Designing a minibinder against a Flavobacterium Ycf48-like protein

The target is a Ycf48-like protein from Flavobacterium, and the sequence here may cover just one domain of it.

Target sequence: MKEIFITFVISFSLLACKTSQKNTLNFIDSIKIDTLLIEQMSSRALLIDKDHLWFGTNQGKFGCIHLKNKSTYISNVIEKNKKFDFRSIAQTNKDVFILSIANPAILYKINKKTKIVEKVYEEHHENVFYDAMLFINNKVGFAIGDPINGYPCIIKTENGGLSWKKIEAIHLPLFISGESFFAASNTNLNYKNGTLFMVSGGRSANLYTSMNKGLKWNKKPTPIIQGESMTGIFTSDFFNDKIGIIAGGNYENLNDNTQNKAITLDGGKSWQLLAQNEAFGYASCIQFVPNSKGKSLLATTATGVFYSQNRGKNWKKLLSDNDFIAFRFLNSKTAIASGKNKIVRFNLE

The site is made mostly of loops, with hydrophobic patches set among charged and polar side chains. Facing it is an 88-residue helical minibinder.

Starting design: MFEFPDDNPLTTSSQHFGRKFVNEYRNSPNPEIRRLAERLAKWGEPGAKPTKEDWLAVREEGKRVLKDLKEPRAAFLILATALDDDFP

Folding the sequences together gives this model.
Amino acid sequence: MKEIFITFVISFSLLACKTSQKNTLNFIDSIKIDTLLIEQMSSRALLIDKDHLWFGTNQGKFGCIHLKNKSTYISNVIEKNKKFDFRSIAQTNKDVFILSIANPAILYKINKKTKIVEKVYEEHHENVFYDAMLFINNKVGFAIGDPINGYPCIIKTENGGLSWKKIEAIHLPLFISGESFFAASNTNLNYKNGTLFMVSGGRSANLYTSMNKGLKWNKKPTPIIQGESMTGIFTSDFFNDKIGIIAGGNYENLNDNTQNKAITLDGGKSWQLLAQNEAFGYASCIQFVPNSKGKSLLATTATGVFYSQNRGKNWKKLLSDNDFIAFRFLNSKTAIASGKNKIVRFNLE
Amino acid sequence: MFEFPDDNPLTTSSQHFGRKFVNEYRNSPNPEIRRLAERLAKWGEPGAKPTKEDWLAVREEGKRVLKDLKEPRAAFLILATALDDDFP
């Protein structure tokens, strides 16, 4: 009787292991593409609001696509004969915000229902260049930009985007000469569980964290390739305030797959380089797959679209197409991706 | 200091990188790079109408500058100006 009972317990444990292993073996094998828009433009600024995709382009335009019926609204934002490059996008319940990257930097508020466009911030400087924007709730939002006089440009709203103010340099970290941000996919700024995360590149590639809504920043070194003007972190995502992924590489050697991807499990106190000499080269966008408990990842890269189910330890190429620059998940099986001349749906199968 | 006029056809991103290229390289000791800077400055003049083929030619010159001349910063700025992609 005792030997039979011990055997039964061992058999039950083995069955539980098989069930767990079987579930991981039924992971994503392919991407089926469904085209939503073909347009002469580049789009790096994507935002999903329920059944709608909002996007900004480098052609002075923004748009909205209904994801079920593909109904498309596109509007041209014309001011002073400027063709704005909108690389930052964010939202509140009522409004979408788009921000141009370079001189002049202009932030527009777009009412979701009426599509009425209103200028809410303007900055003129020869070196102004905004890289990313987000809201942490319906009142408080941030945009980050390249350093001027050694300090990053950070603007903040506390009234739902009606007005924006620069955070004073006394509250900001000093960047080294040649340290900056990259406006790759609007993913180098994140907020999780009370912490803002921003990631830099160039001569130095660091994580900066703020737990007081941008009024003090802690610098944390990373192992990502750095030291040249186009090296560093281009994209990041955080599952929570502990587990985060950073990626990028050397834009001057797009196939280089070394020192270009790393994970933290401790909020950026330490990092582990991932898949060295393997998988993708330069990465423009990396995101956790929703409802994967921080285990599954997708990346758009100069060498294709790659998927991992084990926190970036191993990667599978799902697409050889390297024209995708940015993406956002609708759910665990569906994402919207953009890049050169197209916006598509990824159906992960 | 070179500036694009307000009525030029470039995106604000292309103007940003193109301005940097012209200002940094108009006096380059490399005559091929210097001629590229002069060409871009001319395209910023009022009434300039560079064609698609003109932009493709500058794009190919940027690739050659990276590969053959080994001038990575010049190539970065030229490609960012001409392609308006992959340069964050």
């Amino acid at each position: 009787m005792k030997e039979i009972f011990i055997t039964f317990v061992i058999s039950f444990s083995l069955l539980a292991c098989k069930t767990s292993q079987k579930n991981t073996l039924n992971f994503i094998d392919s991407i089926k593409i469904d085209t939503l828009l073909i347009e002469q433009m580049s789009s790096r600024a994507l935002l999903i609001d329920k059944d709608h995709l909002w996007f900004g382009t480098n052609q002075g335009k923004f748009g909205c696509i209904h994801l079920k019926n593909k109904s498309t609204y596109i509007s041209n934002v014309i001011e002073k004969n400027k063709k704005f490059d909108f690389r930052s996008i964010a939202q509140t319940n009522k409004d979408v915000f788009i921000l141009s990257i370079a001189n002049p930097a202009i932030l527009y508020k777009i009412n979701k229902k009426t599509k009425i466009v209103e200028k809410v911030y303007e900055e003129h400087h020869e070196n102004v260049f905004y890289d990313a924007m987000l809201f942490i709730n319906n009142k408080v939002g941030f945009a980050i930009g390249d350093p001027i006089n050694g300090y990053p440009c950070i603007i903040k709203t506390e009234n739902g985007g009606l007005s924006w103010k620069k955070i004073e340099a006394i509250h900001l970290p000093l960047f080294i000469s040649g340290e900056s941000f990259f406006a790759a996919s609007n993913t180098n700024l994140n907020y999780k569980n009370g912490t803002l995360f921003m990631v830099s590149g160039g001569r130095s590639a660091n994580l900066y964290t703020s737990m007081n809504k941008g009024l003090k920043w802690n610098k944390k070194p990373t192992p990502i390739i750095q030291g040249e003007s186009m090296t560093g972190i281009f994209t990041s995502d955080f599952f929570n305030d502990k587990i985060g992924i950073i990626a990028g590489g050397n834009y001057e050697n797009l196939n280089d797959n070394t020192q270009n991807k790393a994970i933290t499990l401790d909020g950026g106190k330490s990092w582990q380089l991932l898949a060295q000499n393997e998988a993708f080269g330069y990465a423009s966008c990396i995101q956790f797959v929703p409802n994967s408990k921080g285990k599954s990842l997708l990346a758009t890269t100069a060498t294709g679209v790659f998927y991992s189910q084990n926190r970036g330890k191993n990667w599978k190429k799902l697409l050889s197409d390297n024209d995708f620059i940015a993406f956002r998940f609708l759910n665990s099986k569906t994402a919207i991706a953009s890049g050169k001349n197209k916006i598509v749906r990824f159906n992960l199968e | 200091m070179f500036e694009f006029p307000d009525d030029n056809p470039l995106t604000t991103s292309s103007q940003h990188f193109g301005r940097k290229f012209v200002n940094e390289y108009r006096n380059s000791p490399n005559p091929e790079i210097r001629r590229l800077a002069e060409r871009l400055a001319k395209w910023g003049e009022p009434g300039a109408k560079p064609t698609k083929e003109d932009w493709l030619a500058v794009r190919e010159e940027g690739k050659r500058v990276l590969k053959d001349l080994k001038e990575p910063r010049a190539a970065f700025l030229i490609l960012a100006t001409a392609l308006d992609d992959d340069f964050p």

At the start, the binder's helix 1 and the loop before it run from target N58 and K83 to D85 across to I101, A102, E126, N127 and F129. Helix 4 and the C-terminus reach target N58, R87, A184, M230, F234, Y251 and K340. Nothing here has been measured: the structures and the outcomes all come from a structure prediction model. Each trial is compared with the baseline, meaning the best design so far, and every swap is in the binder.

1. P88->L replaces the binder's last residue, a proline resting against target A184 and F234. The variant comes out level in the prediction, so the baseline stays. The leucine finds no lasting partner, and binder S13 loses its packing against target D85 and I101. The proline's contacts appear dispensable in this background.

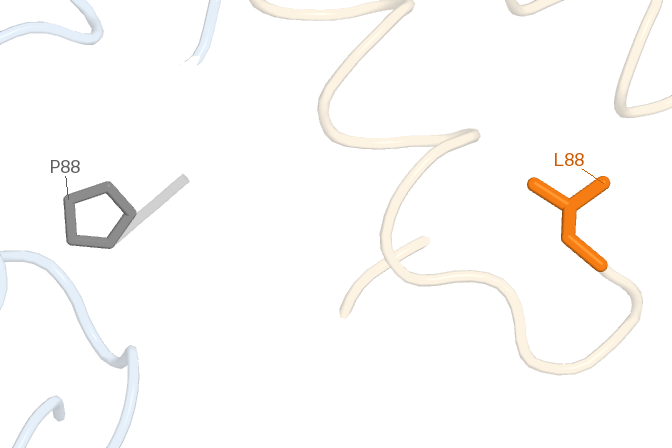
P88->L with the old binder laid onto the new pose, the old side chain gray and the new one orange; target residues, blue in close-ups, are too distant to draw here. Only one of the repeated predictions is pictured each time, with dashes for its possible hydrogen bonds; the description keeps to bonds found in a majority of the models.

2. P72->Y and F76->Y both sit in helix 4, where P72 grazes target E252 and F76 lies against target M230. The prediction is about even, and neither swap is kept. Y72 makes no steady contact, while Y76 meets M230 as the phenylalanine did. Probably the ring does the packing against methionine, and the hydroxyl adds little.

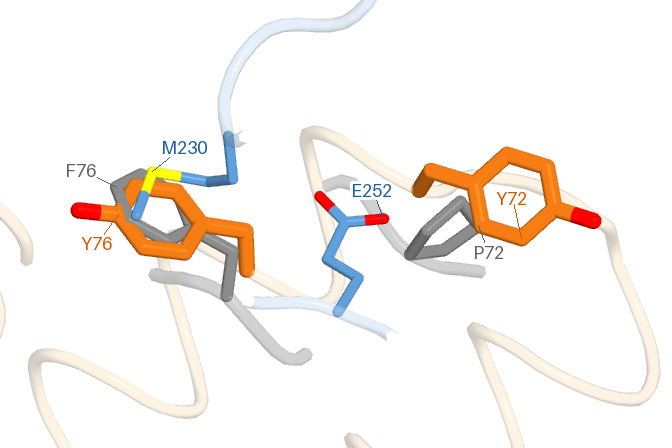
P72->Y and F76->Y, with target M230 and E252.

3. L10->D puts an acid in the loop before helix 1, where the leucine only brushes target K83. It finishes level with the baseline and is dropped. Despite the nearby lysine, D10 forms no salt bridge. The pose shifts, and binder T12 loses its backbone hydrogen bond to target K83 and its packing with F84, while binder L83 gains target M230 and binder P88 makes a backbone bond with target A183. Gains and losses may roughly cancel.

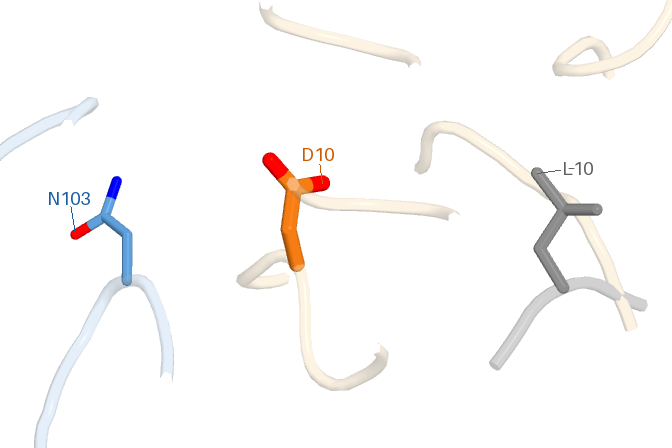
L10->D and target N103, with the old binder laid onto the new pose.

4. S13->G removes a helix 1 side chain that sits against target D85 and I101, and D85->E lengthens the binder's helix 4 acid that pairs with target K340. Together they come out ahead in the prediction and become the baseline. G13 has only glancing contact with the serine's partners, and E85 keeps the salt bridge. Binder D86 now meets target S42, though it also approaches the like charge of target D85. Glycine may let helix 1 settle more comfortably, or glutamate's reach may help helix 4; the two effects cannot be separated.

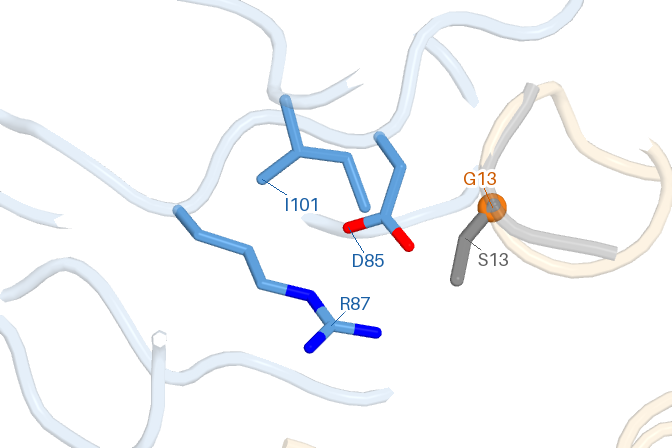
S13->G, with target D85, R87 and I101.

5. L10->S and R19->I change a loop residue and a helix 1 residue that, in this baseline, lightly touch target K83 and E126 respectively. The pair comes out behind in the prediction. Both new residues keep those faint contacts, and the binder loop even adds some, from N8 and P9 to target K83 and from T11 to target N58. The contacts therefore don't explain the loss, although removing a positive charge near E126 is a plausible cost.

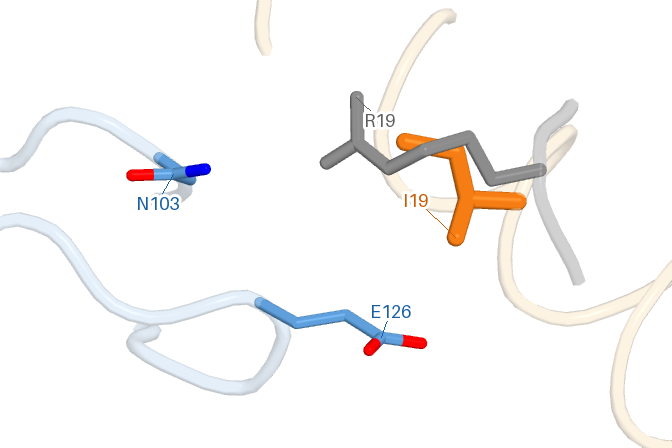
R19->I, with target N103 and E126.

6. K20->N shortens a helix 1 side chain that just reaches target N127. The result is a predicted tie, and the lysine stays. N20 has no steady partner, while binder P88 picks up target R44. A contact this marginal seems cheap to give up.

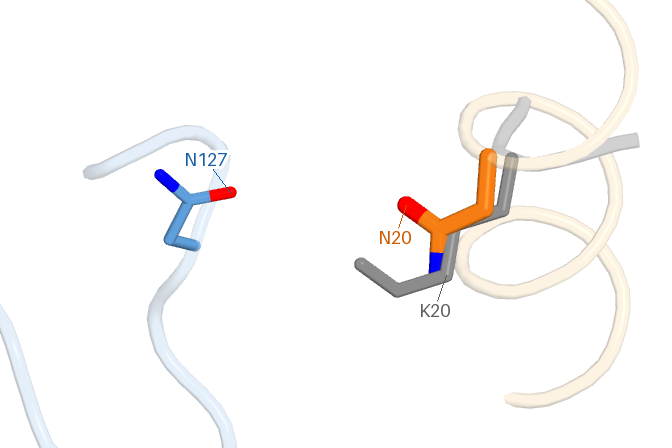
K20->N, with target N127.

7. E3->K reverses a charge in the N-terminal loop, at a position with no steady target contact. This swap comes out ahead in the prediction and joins the baseline. K3 has no steady contact either, but binder T11 now packs against target N58, and binder P88 against target R44. The benefit is presumably indirect, perhaps through the binder's overall charge or the way its loop lies.

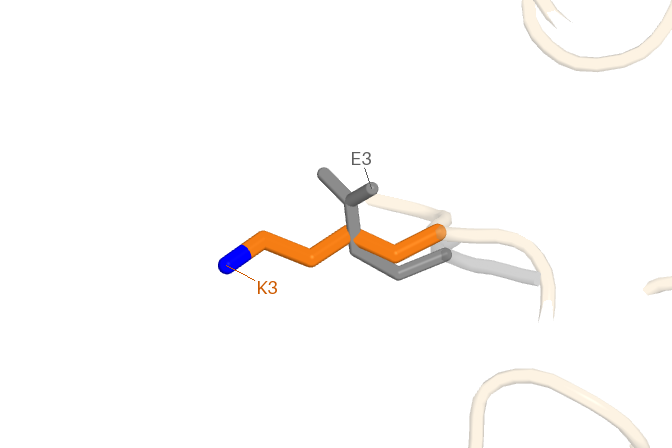
E3->K, with no target residue near enough to draw.

8. I78->L alters a helix 4 residue with no steady target partner, and P88->L replaces a proline now nestled among target R44, A184, F234 and Y251. In the prediction, the variant comes out behind. Neither leucine engages the target. Binder D86 gains a salt bridge to target K340 but loses its hydrogen bond to S42, and binder P9 and T11 let go of target K83 and N58. Those losses could account for the result, with either swap responsible.

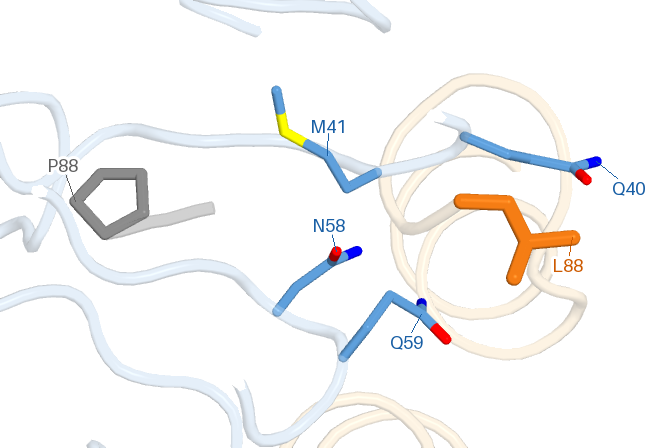
P88->L and target Q40, M41, N58 and Q59, with the old binder laid onto the new pose.

9. T11->S trims a loop residue packed against target N58 and K83, while P29->S changes a loop proline that has no steady contact. The prediction puts this pair behind the baseline. S11 only skims its two partners and S29 has none, although binder D84 gains a salt bridge to target K83 and binder D86 meets target R44. Threonine's methyl group may supply useful packing, but a looser loop at position 29 could also be the cost.

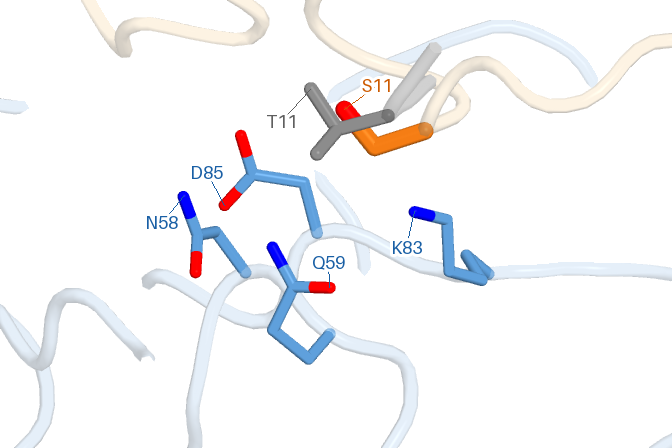
T11->S, with target N58, Q59, K83 and D85.

10. W55->L in helix 3 is combined with I78->L in helix 4; neither original residue holds a target contact. The design comes out behind in the prediction. The leucines make no steady contacts either, and binder P88 slips off target R44. A change in the binder's own packing is a reasonable guess, since leucine fills much less space than tryptophan.

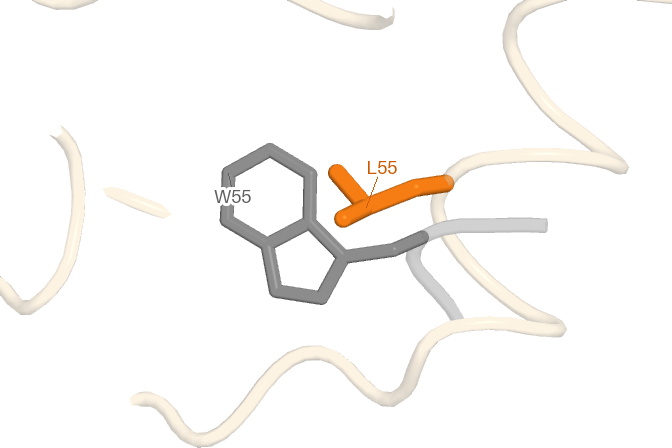
W55->L, with the old binder laid onto the new pose and no target residue in drawing range.

11. T11->M puts a long side chain where threonine meets target N58 and K83. With it, F87->Y adds a hydroxyl to a helix 4 residue that leans on target Y251 and hydrogen-bonds through its backbone to target R87. This variant comes out far behind in the prediction. The model cannot place the binder reliably, so there are no new contacts to interpret. Both swaps enlarge interface residues, and crowding at either is possible.

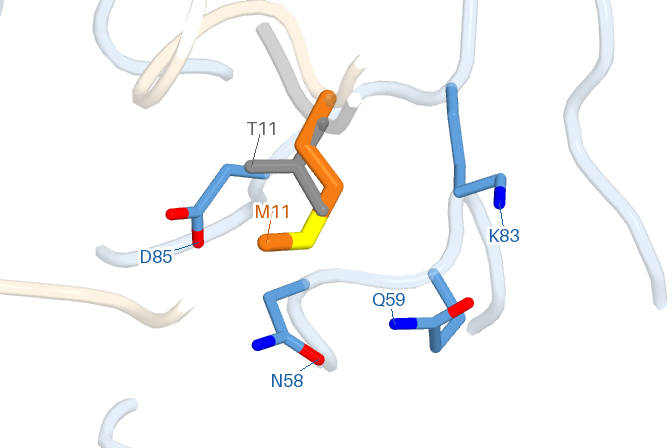
T11->M, with target N58, Q59, K83 and D85.

12. I78->L is now tried alone, at the helix 4 position that has no steady hold on the target. It comes out behind in the prediction. L78 gains no partner, but contacts move elsewhere: binder D6 pairs with target K82 and binder D86 trades target S42 for R44, while binder P9 and P88 lose target K83 and R44 respectively. Leucine is the same size as isoleucine but branches differently, so shape here may influence how helix 4 sits. This swap could also have contributed to the losses in trials 8 and 10.

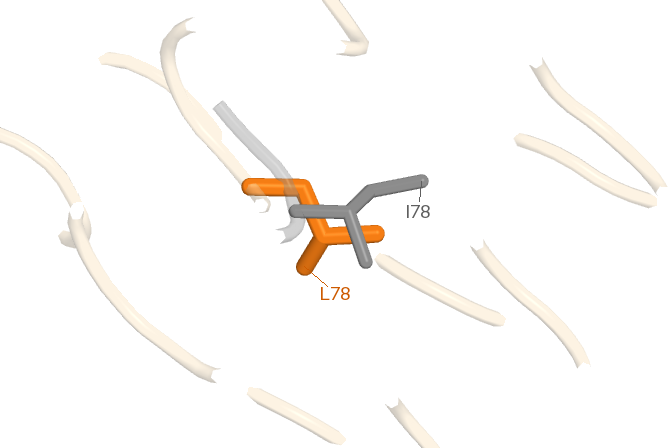
I78->L, with no target residue close enough to show.

13. P9->F replaces a loop proline whose backbone hydrogen-bonds to target K83. The swap lands behind the baseline in the prediction. F9 merely brushes K83, and the bond is gone. Because proline restricts the backbone, it probably holds this loop in a shape suited to that bond.

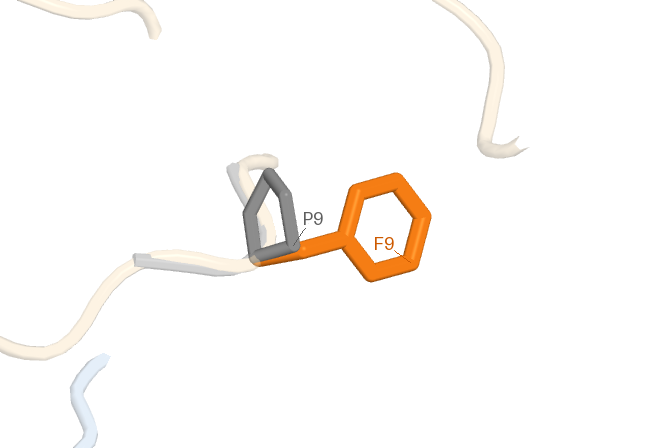
P9->F, with no target residue within drawing distance.

14. P88->L is tried by itself on the current baseline, where the proline contacts target R44, A184, F234 and Y251. It comes out behind in the prediction. The pose shifts, L88 has no steady partner, and binder P9, T11 and D86 lose their respective interactions with target K83, N58 and S42. The same swap is neutral in trial 1, so its effect seems to depend on the rest of the binder, which here may have more to lose.

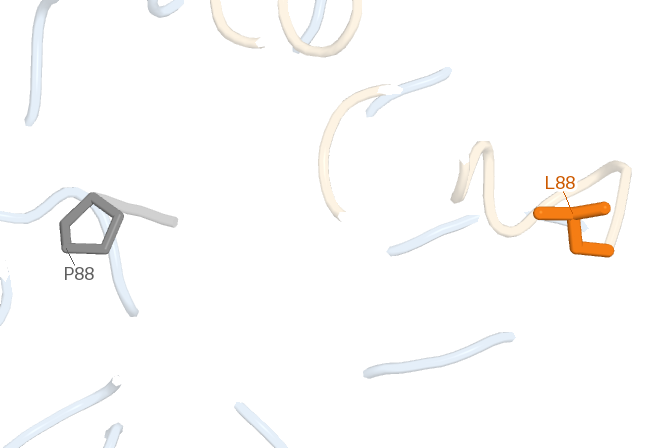
P88->L, with the old binder laid onto the new pose and no target residue near enough to draw.

15. L69->N makes a residue polar in the loop before helix 4, where the leucine has no steady target contact, and P88->L removes the proline lying against target R44, A184, F234 and Y251. The combination comes out far ahead in the prediction and becomes the baseline. N69 has no steady partner, but the pose shifts and the L88 backbone hydrogen-bonds to target N341. The interactions lost in trial 14 are lost again, yet binder D6 and R19 gain salt bridges to target K82 and E126, and binder K70 settles against target E228. Only L69->N separates this design from trial 14, so it makes the difference when L88 is present, though it is untested alone. Asparagine often caps the start of a helix and may help reposition helix 4.

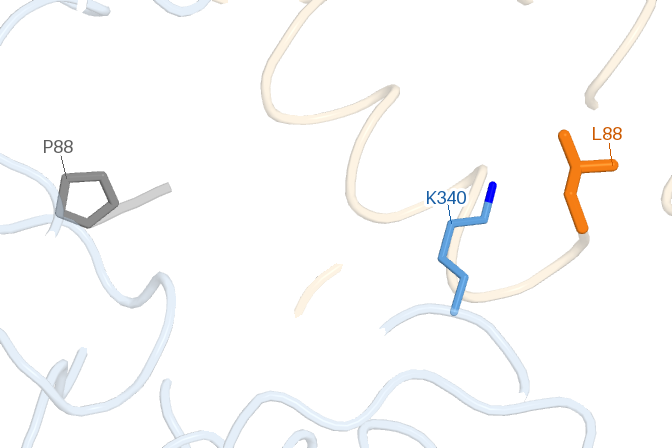
P88->L and target K340, with the old binder laid onto the new pose.

16. L10->V changes the loop residue that grazes target K83, and D86->W replaces a helix 4 acid that hydrogen-bonds to target N58. The prediction leaves this variant far behind, with no trustworthy placement on the target. A bulky ring in place of a small hydrogen-bonding group is the likelier cause, but the valine cannot be ruled out.

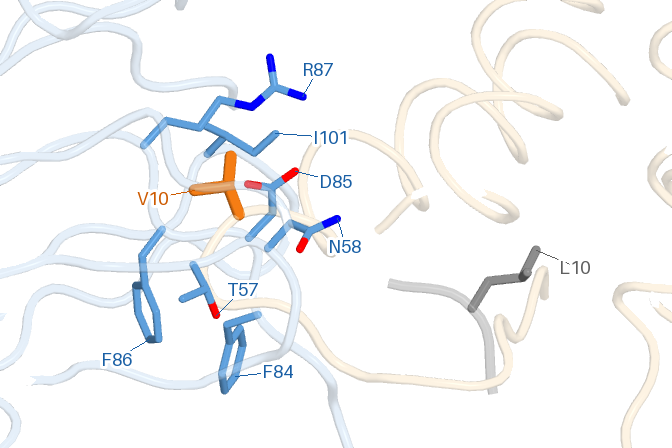
L10->V and target T57, N58, F84, D85, F86, R87 and I101, with the variant laid onto the earlier design's pose.

The best design overall is the one from trial 15, carrying E3->K, S13->G, L69->N, D85->E and P88->L. It comes out far ahead of the start in the prediction, and its interface is modelled with confidence.

Final design: MFKFPDDNPLTTGSQHFGRKFVNEYRNSPNPEIRRLAERLAKWGEPGAKPTKEDWLAVREEGKRVLKDNKEPRAAFLILATALDEDFL

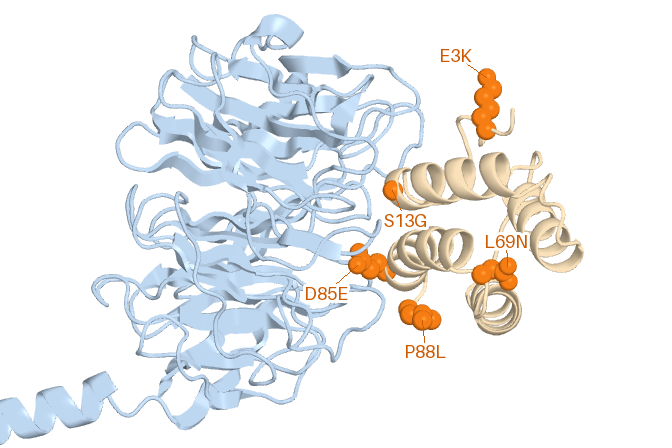
The whole final complex, with the target pale blue, the binder pale orange and the side chains that differ from the start as orange spheres.

The predictions favor a binder that holds this site with two helices and an adjoining loop. In that loop, an acid at binder position 6 pairs with target K82 and a compact threonine at 11 rests on target K83. In helix 1, T12 hydrogen-bonds to the backbone of target K83 and D85 and packs against F84. The rings of binder H16 and F17 cover target F129, with H16 also on A102, while basic R19 and K20 reach target E126 and N127, though K20 looks replaceable.

Along helix 4, the favored pattern runs from basic through hydrophobic to acidic. Binder K70 and R73 pair with target E228 and E252. Binder L77 and T81 lie against target Y251, and binder I78 now meets target M230. Binder E85 engages target S42, R44 and N58, binder D86 bonds to N58 as well, and the terminal backbone reaches target N341.

Away from direct contact, the predictions favor lysine at binder position 3 and asparagine at 69 alongside leucine at 88. They disfavor phenylalanine at 9 and leucine at 78, each tested alone. Bulkier residues at 11, 86 and 87 also look best avoided, although that evidence comes only from paired swaps.